# Mutations in an antibody Fv modelled against an Abyssibacter Hpt domain-containing protein

Target, the Abyssibacter Hpt domain-containing protein (possibly a single domain of it): MNQQPACDLVALQELLGDASVVQEICRLFLSSSSEARAGMEHHAQTGDDRAFAREAHKLKGICGNVQAIRLRGICEELELSSESLPSRWTRLQPALDRELTLVRGLIKSTVGN

Starting Fv, with heavy (HC) and light (LC) chains each numbered sequentially: VH: EVQLQQSGAELVRPGALVKLSCKASGFTLTDHYTHWVKQRPEQGLELIGWINPESGKTIYDPKFQDKASITADTSSNTAYLQLSSLTSEDTAVYYCARTPSPKRGYWGQGTTLTVSS VL: DIKMTQSPSSMSASLGESVTITCKASRDFGMVISWYQQKPWKSPKTLIYYNIFLSDGVPSRFSGSGSGQDYSLTISSLESDDTATYYCLQLTRNHWTFGSGTKLELK

Computed backbone of the complex, before any changes:
Amino acid sequence: MNQQPACDLVALQELLGDASVVQEICRLFLSSSSEARAGMEHHAQTGDDRAFAREAHKLKGICGNVQAIRLRGICEELELSSESLPSRWTRLQPALDRELTLVRGLIKSTVGN
Amino acid sequence: EVQLQQSGAELVRPGALVKLSCKASGFTLTDHYTHWVKQRPEQGLELIGWINPESGKTIYDPKFQDKASITADTSSNTAYLQLSSLTSEDTAVYYCARTPSPKRGYWGQGTTLTVSS
Amino acid sequence: DIKMTQSPSSMSASLGESVTITCKASRDFGMVISWYQQKPWKSPKTLIYYNIFLSDGVPSRFSGSGSGQDYSLTISSLESDDTATYYCLQLTRNHWTFGSGTKLELK
Repeated sequence: MNQQPACDLVALQELLGDASVVQEICRLFLSSSSEARAGMEHHAQTGDDRAFAREAHKLKGICGNVQAIRLRGICEELELSSESLPSRWTRLQPALDRELTLVRGLIKSTVGN
Repeated sequence: EVQLQQSGAELVRPGALVKLSCKASGFTLTDHYTHWVKQRPEQGLELIGWINPESGKTIYDPKFQDKASITADTSSNTAYLQLSSLTSEDTAVYYCARTPSPKRGYWGQGTTLTVSS
Repeated sequence: DIKMTQSPSSMSASLGESVTITCKASRDFGMVISWYQQKPWKSPKTLIYYNIFLSDGVPSRFSGSGSGQDYSLTISSLESDDTATYYCLQLTRNHWTFGSGTKLELK
């Protein structure tokens, strides 16, 4: 497996230079990713494809802020796939949850547990 | 309330030097970087540079390296932009802006500089 | 050297329509993008920060999206108060790079 990290907070710190801004982005990721994940679960249960895609889109966006490339790719496929919502949710949810757990773990260690 | 109050409009001749001010109120200048931005009529926004008022460190866009000097006076809670060797290309509105957090990105009201013979 | 290409440079639209303004970065380097609204004779005001987050008091009909090199601002259900120039901004500690601006006028 190639050495691509789950996210890249070192690169983010290099880009922004201000630790307080990095901390704010990290805190926003934790709250926003939790909301988006819960929204995706709810809309998958009710079959609301458009609302599901909106939550996947939101999560994709915040993955960019922390350079979570693999998680972003999963979110993009969840948002844009022509596969039915039940089918793509069943197929991709395990990978989404694994990557989200990895990214959130790294981010929590940065903002303090 | 957080505010950035800029000095008044300036009308100056070519070749002159001008110093524009940006006074912070509602926060301590050293808690945030201060950015200076130029906007010519019917033109977009251009970064001039910024200062970390705590350390005095400055960074300039290369286009302004020989034009601008950014300073801060922490005792008066004020940042400054000095522009030298003025030409008609320097006629613009100049903004100061703070951003340690983009959610609360504050801009001063702008200072109009007119360079005219 | 980072360039932000913003399009269109101007547009006209009717009340209630939806419009999209785009910014393209010259490189993909994991950008933190903000969007600003500037009304005539006023300083810019933050609409969207960190790509998708609304600034306080900004209605939800404004939304940001994008990743990599391509970013957009969407304004749905246009109101007359939306007449303004819109700018994207890429934020780094070393440089602020602005888009060229998009002037939006309502018919």

All structures and binding outcomes are computational estimates, and none has been measured.

Step 1. Glutamine replaces HC Pro100 (CDR-H3) and tryptophan replaces LC Phe53 (CDR-L2) in the starting template, which has no reliably modelled pose. What the pair does is reduce predicted binding, so the template stays. The variant cannot be placed reliably either, leaving the result unexplained.

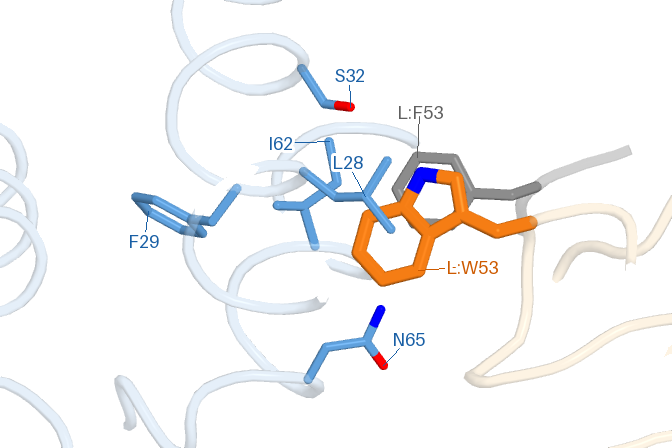
Tryptophan (orange) in place of LC Phe53 (gray), with target Leu28, Phe29 and Ile62 in blue. Here and below, any dashes link polar atoms that lie close in one sampled model; the text goes by what most predictions agree on, which may be fewer bonds.

Step 2. Leucine replaces LC Gly30 (CDR-L1), whose contacts are undefined. The mutation makes predicted binding stronger and enters the template. Leucine lies against target Leu12, Leu15 and Gln67, probably supplying a hydrophobic anchor where glycine has no side chain.

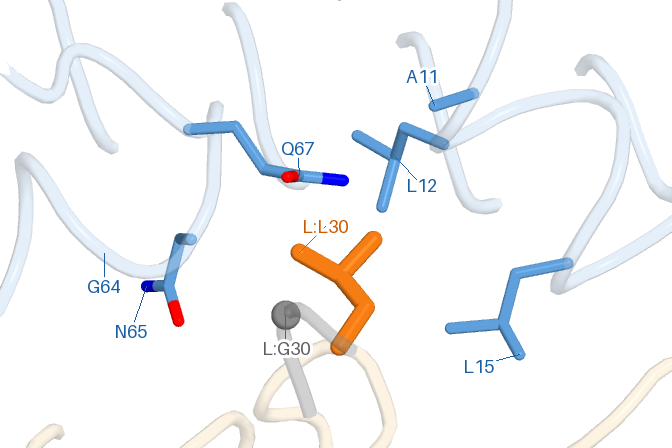
Leucine in place of LC Gly30, with target Leu12, Leu15 and Gln67.

Step 3. Isoleucine replaces LC Val32 (CDR-L1), which touches target Leu16. Judged against the template, the variant's predicted hold is firmer, and it is kept. Isoleucine additionally reaches target Leu12, Leu15 and Asn65, suggesting that its extra carbon fills out this leucine-rich helical surface.

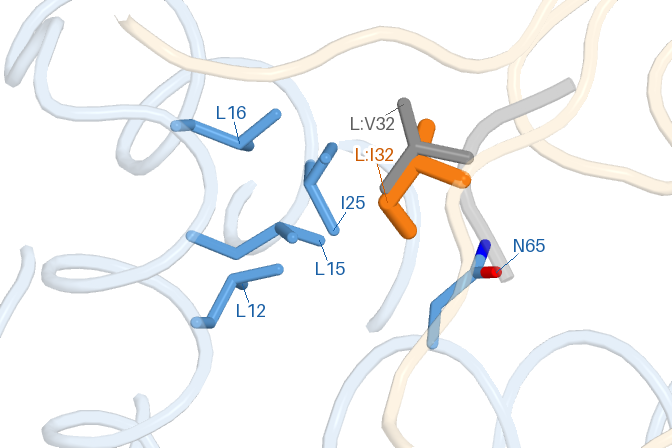
Isoleucine in place of LC Val32, with target Leu12, Leu15, Leu16 and Asn65.

Step 4. Histidine replaces LC Asn51 (CDR-L2), which hydrogen-bonds to target Asn65. Predicted target engagement is reduced relative to the template, and asparagine stays. Histidine also bonds to Asn65, so the contacts do not explain the loss.

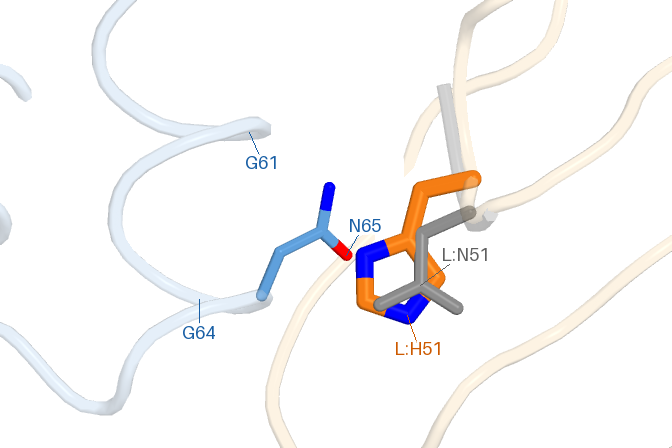
Histidine in place of LC Asn51, with target Gly61, Gly64 and Asn65.

Step 5. Tyrosines replace LC Leu30, which touches target Ala11, Leu12, Leu15 and Gln67, and LC Phe53, which touches target Leu28, Ser32 and Ile62. What they do is boost predicted binding, and both are kept. LC Tyr30 meets target Gly64 and hydrogen-bonds to Asn65, while LC Tyr53 retains phenylalanine's partners. HC Pro102 gains target Leu28, and LC Ile52 loses target Ile62. The new hydrogen bond may help, but neither mutation is isolated.

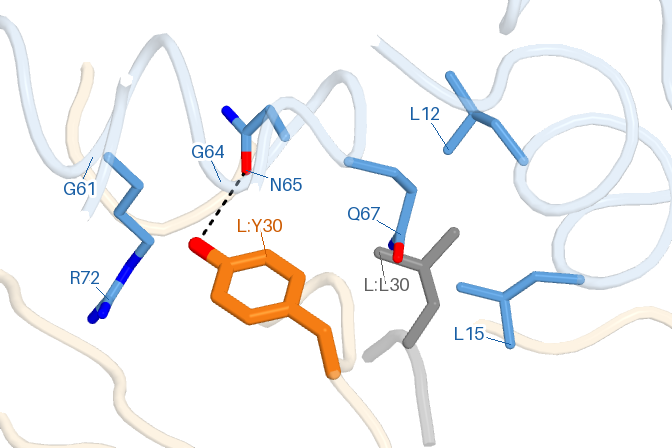
Tyrosine in place of LC Leu30, with target Leu15, Gly64, Asn65 and Gln67.

Step 6. Lysine replaces LC Leu91 (CDR-L3), which grazes target Leu15 and Leu16. The mutation makes predicted binding weaker and is dropped. Lysine forms a salt bridge with target Asp18, but in a different pose, which may cost more than the charge pair returns.

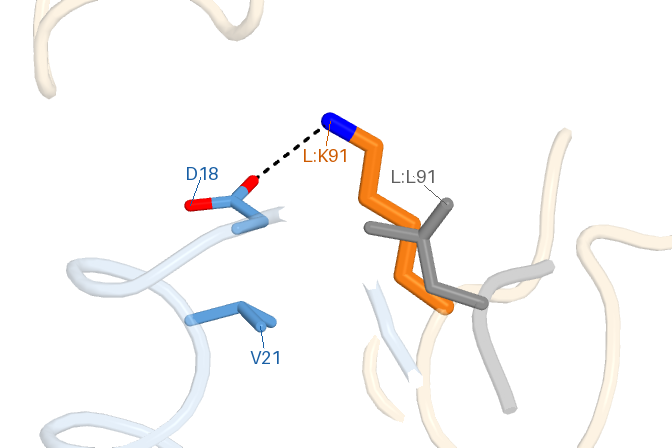
Lysine in place of LC Leu91, with target Asp18 and Val21 and the template superposed on the new pose.

Step 7. Serine replaces HC Pro102 (CDR-H3), which rests against target Glu24 and Leu28. Against the template, the predicted hold is much looser, and proline stays. No reliable pose remains; this template may depend on proline's packing or rigidity.

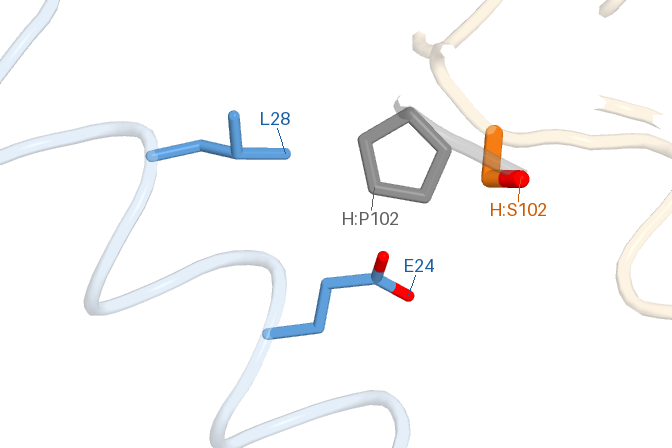
Serine in place of HC Pro102, superposed on the template pose, with target Glu24 and Leu28.

Step 8. The LC receives glycine in place of Ile32, lysine in place of Ile52, phenylalanine in place of Tyr53 and glycine in place of Arg93. On the target, the first touches Leu16 and Asn65, the second Gly61, and the third Leu28, Ser32 and Ile62. The arginine hydrogen-bonds to the backbone of target Glu14 and Leu15 and contacts Leu16 and Gly17. Predicted engagement is greatly reduced, and the template stands. The variant has no dependable pose, plausibly because the glycines remove packing, although the effects cannot be separated.

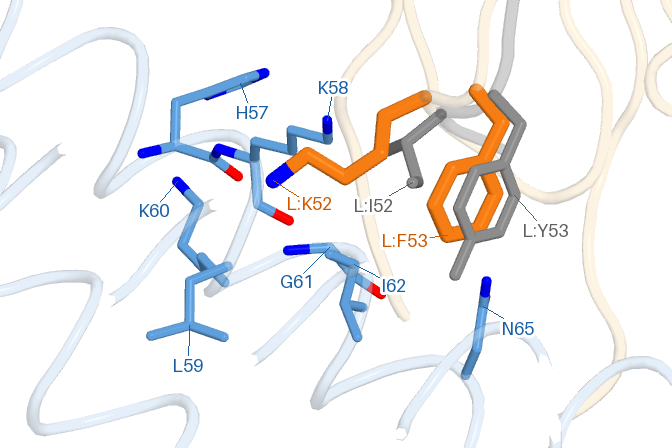
Phenylalanine and lysine in place of LC Tyr53 and Ile52, superposed on the template pose, with target Lys58, Gly61 and Ile62.

Step 9. Isoleucine replaces LC Tyr50 (CDR-L2), which lies across target Val21, Glu24, Ile25 and Leu28 and hydrogen-bonds to Glu24. What this does is sharply reduce predicted binding, so tyrosine stays. The pose shifts, and isoleucine contacts only target Ile25 and Asn65, retaining its backbone bond to the latter. LC Phe29, Ile52 and Tyr53 also lose contacts. The ring and hydroxyl probably help seat the whole Fv.

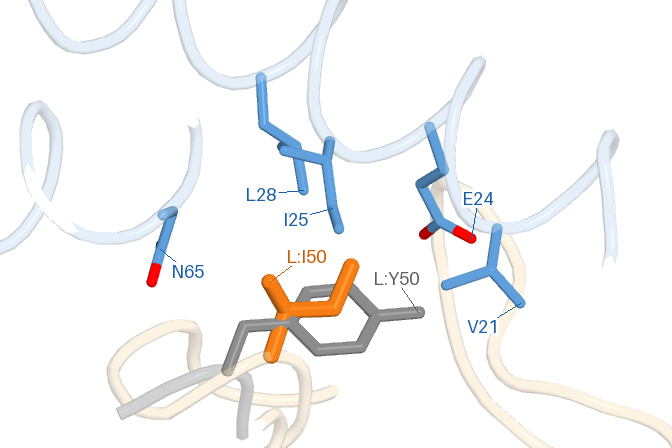
Isoleucine in place of LC Tyr50, with target Val21, Glu24, Ile25 and Leu28.

Step 10. Valine replaces LC Ile52 (CDR-L2), which touches target Gly61. The mutation makes predicted binding stronger and is kept. Valine contacts both Gly61 and Ile62, although HC Pro102 loses packing with target Leu28 and LC Thr92 with target Leu15. A smaller side chain may fit more closely where glycine exposes the helix backbone.

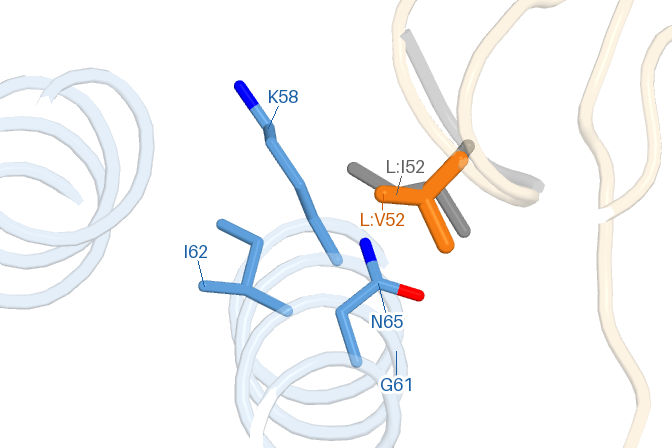
Valine in place of LC Ile52, with target Gly61 and Ile62.

Step 11. Serine again replaces HC Pro102, which now rests only on target Glu24. Compared with the template, the predicted hold is far looser, and proline stays. Serine makes no persistent contact, suggesting lost packing or a more mobile loop.

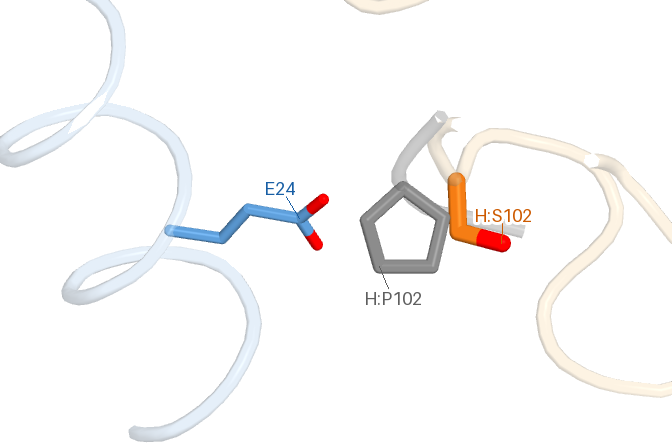
Serine in place of HC Pro102, with target Glu24.

Step 12. Tyrosine replaces HC Arg104, and leucines replace LC Tyr30, Ile33 and Thr92. LC Tyr30 now touches target Leu12, Leu15 and Gln67 and hydrogen-bonds to the Leu12 backbone. LC Thr92 grazes target Leu15 and Leu16, and the other two lack stable contacts. Predicted engagement is improved, and all four enter the template. LC Leu30 and Leu92 both meet target Leu15, the former also Gln67, while LC Arg93 loses target Gly17. HC Tyr104 and LC Leu33 make no lasting contact. Hydrophobic cover around target Leu15 may contribute, but no mutation is isolated.

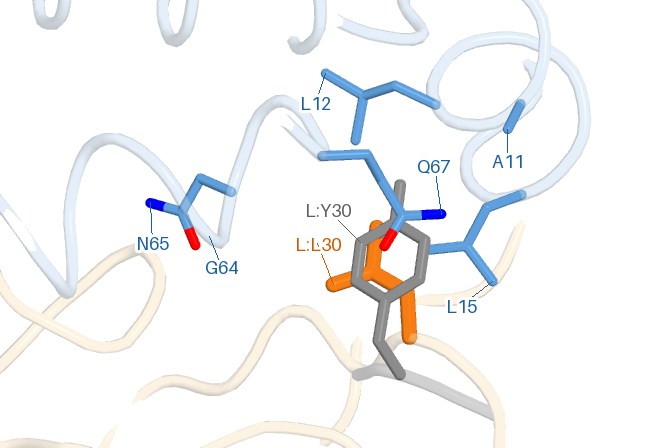
Leucine in place of LC Tyr30, with target Leu12, Leu15 and Gln67.

Step 13. The LC receives phenylalanine in place of Tyr53, threonine in place of Leu91, glycine in place of Leu92 and aspartate in place of Asn94. On the target, the first touches Leu28 and Ile62, the second grazes Leu16, the third contacts Leu15, and the last has no stable partner. What the set does is greatly reduce predicted binding, and it is dropped. Phenylalanine adds target Ser32, threonine and glycine make only glancing contacts, and aspartate makes none. LC Phe29 loses target Leu15, so uncovering that leucine may outweigh contacts gained elsewhere.

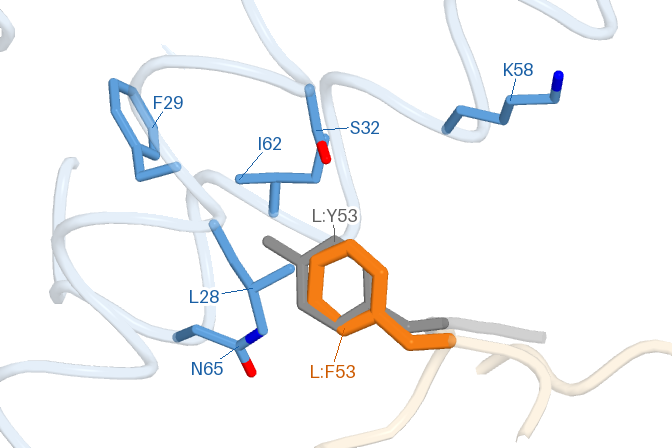
Phenylalanine in place of LC Tyr53, with target Leu28, Ser32 and Ile62.

Step 14. Histidine replaces HC Tyr33 (CDR-H1), which grazes target Asp18, and phenylalanine replaces LC Tyr53, which touches target Leu28 and Ile62. The pair makes predicted binding much weaker and is dropped. Histidine has no stable contact, while phenylalanine keeps both partners and adds Ser32. These small changes do not explain so large a loss.

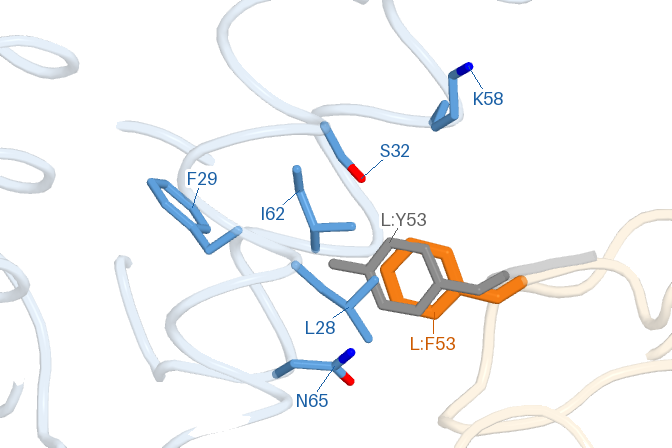
Phenylalanine in place of LC Tyr53, with target Leu28, Ser32 and Ile62.

Step 15. Isoleucine and valine replace HC Tyr33 and Pro100, while proline and phenylalanine replace LC Tyr49 (framework) and Tyr53. HC Tyr33 grazes target Asp18, HC Pro100 has no stable partner, LC Tyr49 brushes target Leu28, and LC Tyr53 touches target Leu28 and Ile62. The predicted hold is far looser than that of the template, which stands. The pose shifts: LC Asp28 gains a salt bridge with target Arg72, but LC Phe29 and Leu30 leave target Leu15. The new HC residues only skim the target, proline loses contact, and phenylalanine adds target Ser32. The framework proline may distort the base of CDR-L2, though it is not tested alone.

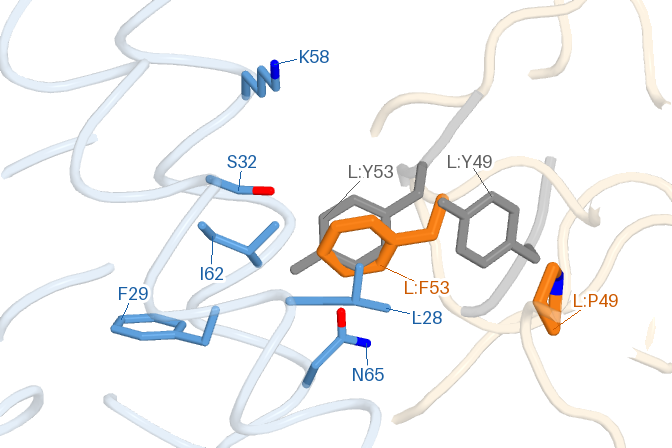
Phenylalanine and proline in place of LC Tyr53 and Tyr49, with target Leu28, Ser32 and Ile62.

Step 16. Histidine replaces HC Tyr33, and phenylalanine, serine and aspartate replace LC Tyr53, Leu92 and Arg93. The first three have the contacts given above; the arginine lies against target Leu16 and hydrogen-bonds to the backbone of Glu14, Leu15 and Leu16. Predicted engagement is greatly reduced, and the template stands. Histidine meets target Asp18 and phenylalanine adds Ser32, but serine only grazes Leu15 and aspartate keeps just the Leu15 backbone bond. The CDR-L3 losses may contribute, although the mutations of step 14 are also present.

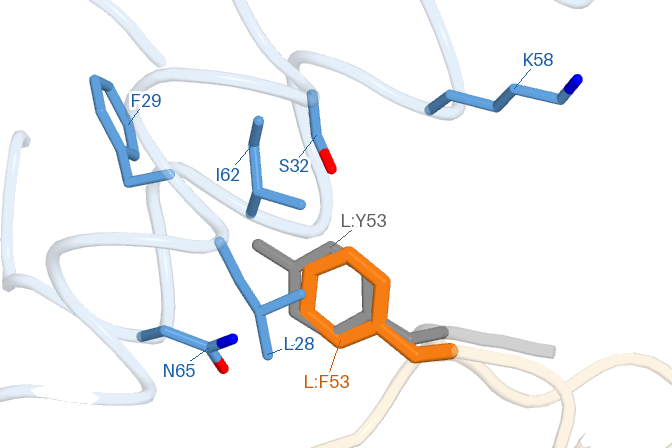
Phenylalanine in place of LC Tyr53, with target Leu28, Ser32 and Ile62.

Step 17. Arginine replaces HC Tyr33, which grazes target Asp18, and serine replaces HC Pro102, now only brushing target Glu24 and Leu28. What the pair does is boost predicted binding, and both are kept. Arginine lies against Asp18 and forms a salt bridge with it, while serine skims Glu24. Charge pairing is the likelier cause, given steps 7 and 11, but arginine is not tested alone and proline may matter less in this template.

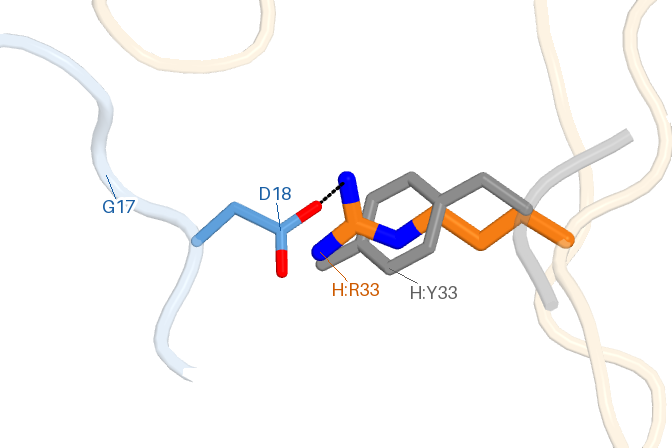
Arginine in place of HC Tyr33, with target Gly17 and Asp18.

The step 17 design is the best overall and is predicted to bind far better than the start, with a confidently modelled interface. It carries HC Arg33, Ser102 and Tyr104 (now touching target Glu24), and LC Leu30, Ile32, Leu33, Val52, Tyr53 and Leu92.

Final Fv: VH: EVQLQQSGAELVRPGALVKLSCKASGFTLTDHRTHWVKQRPEQGLELIGWINPESGKTIYDPKFQDKASITADTSSNTAYLQLSSLTSEDTAVYYCARTPSSKYGYWGQGTTLTVSS VL: DIKMTQSPSSMSASLGESVTITCKASRDFLMILSWYQQKPWKSPKTLIYYNVYLSDGVPSRFSGSGSGQDYSLTISSLESDDTATYYCLQLLRNHWTFGSGTKLELK

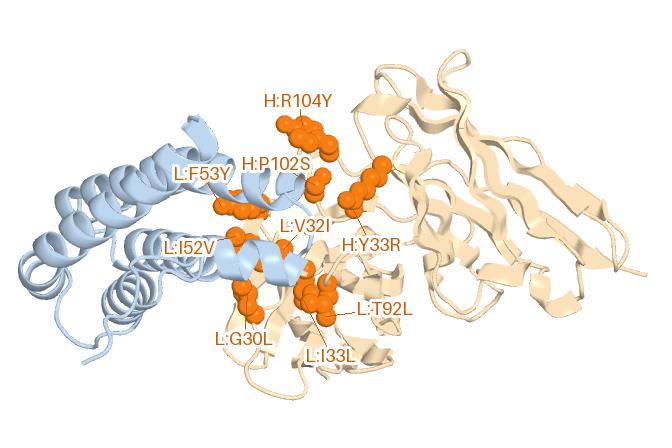
The final complex, with the target pale blue, the Fv pale orange and side chains differing from the start as orange spheres.

The predictions favor an interface carried mainly by the LC. Hydrophobic side chains at LC 29, 30, 32 and 92 cover the target's Leu12, Leu15 and Leu16 patch, with LC Arg93 bonding to the Leu15 backbone. LC 50 favors tyrosine, which spans target Val21 to Leu28 and hydrogen-bonds to Glu24. Asparagine at LC 51 suits target Asn65, and compact valine at LC 52 suits target Gly61. Tyrosine appears preferable at LC 53, over target Leu28 and Ile62: every return to phenylalanine fares far worse, though always alongside other mutations. A positive side chain at HC 33 appears to complement target Asp18.

The predictions disfavor isoleucine at LC 50, histidine at LC 51, serine at HC 102 on its own, and combinations that put glycine or serine on the leucine patch or proline at LC 49. New salt bridges bring no predicted gain in the variants whose pose also moves.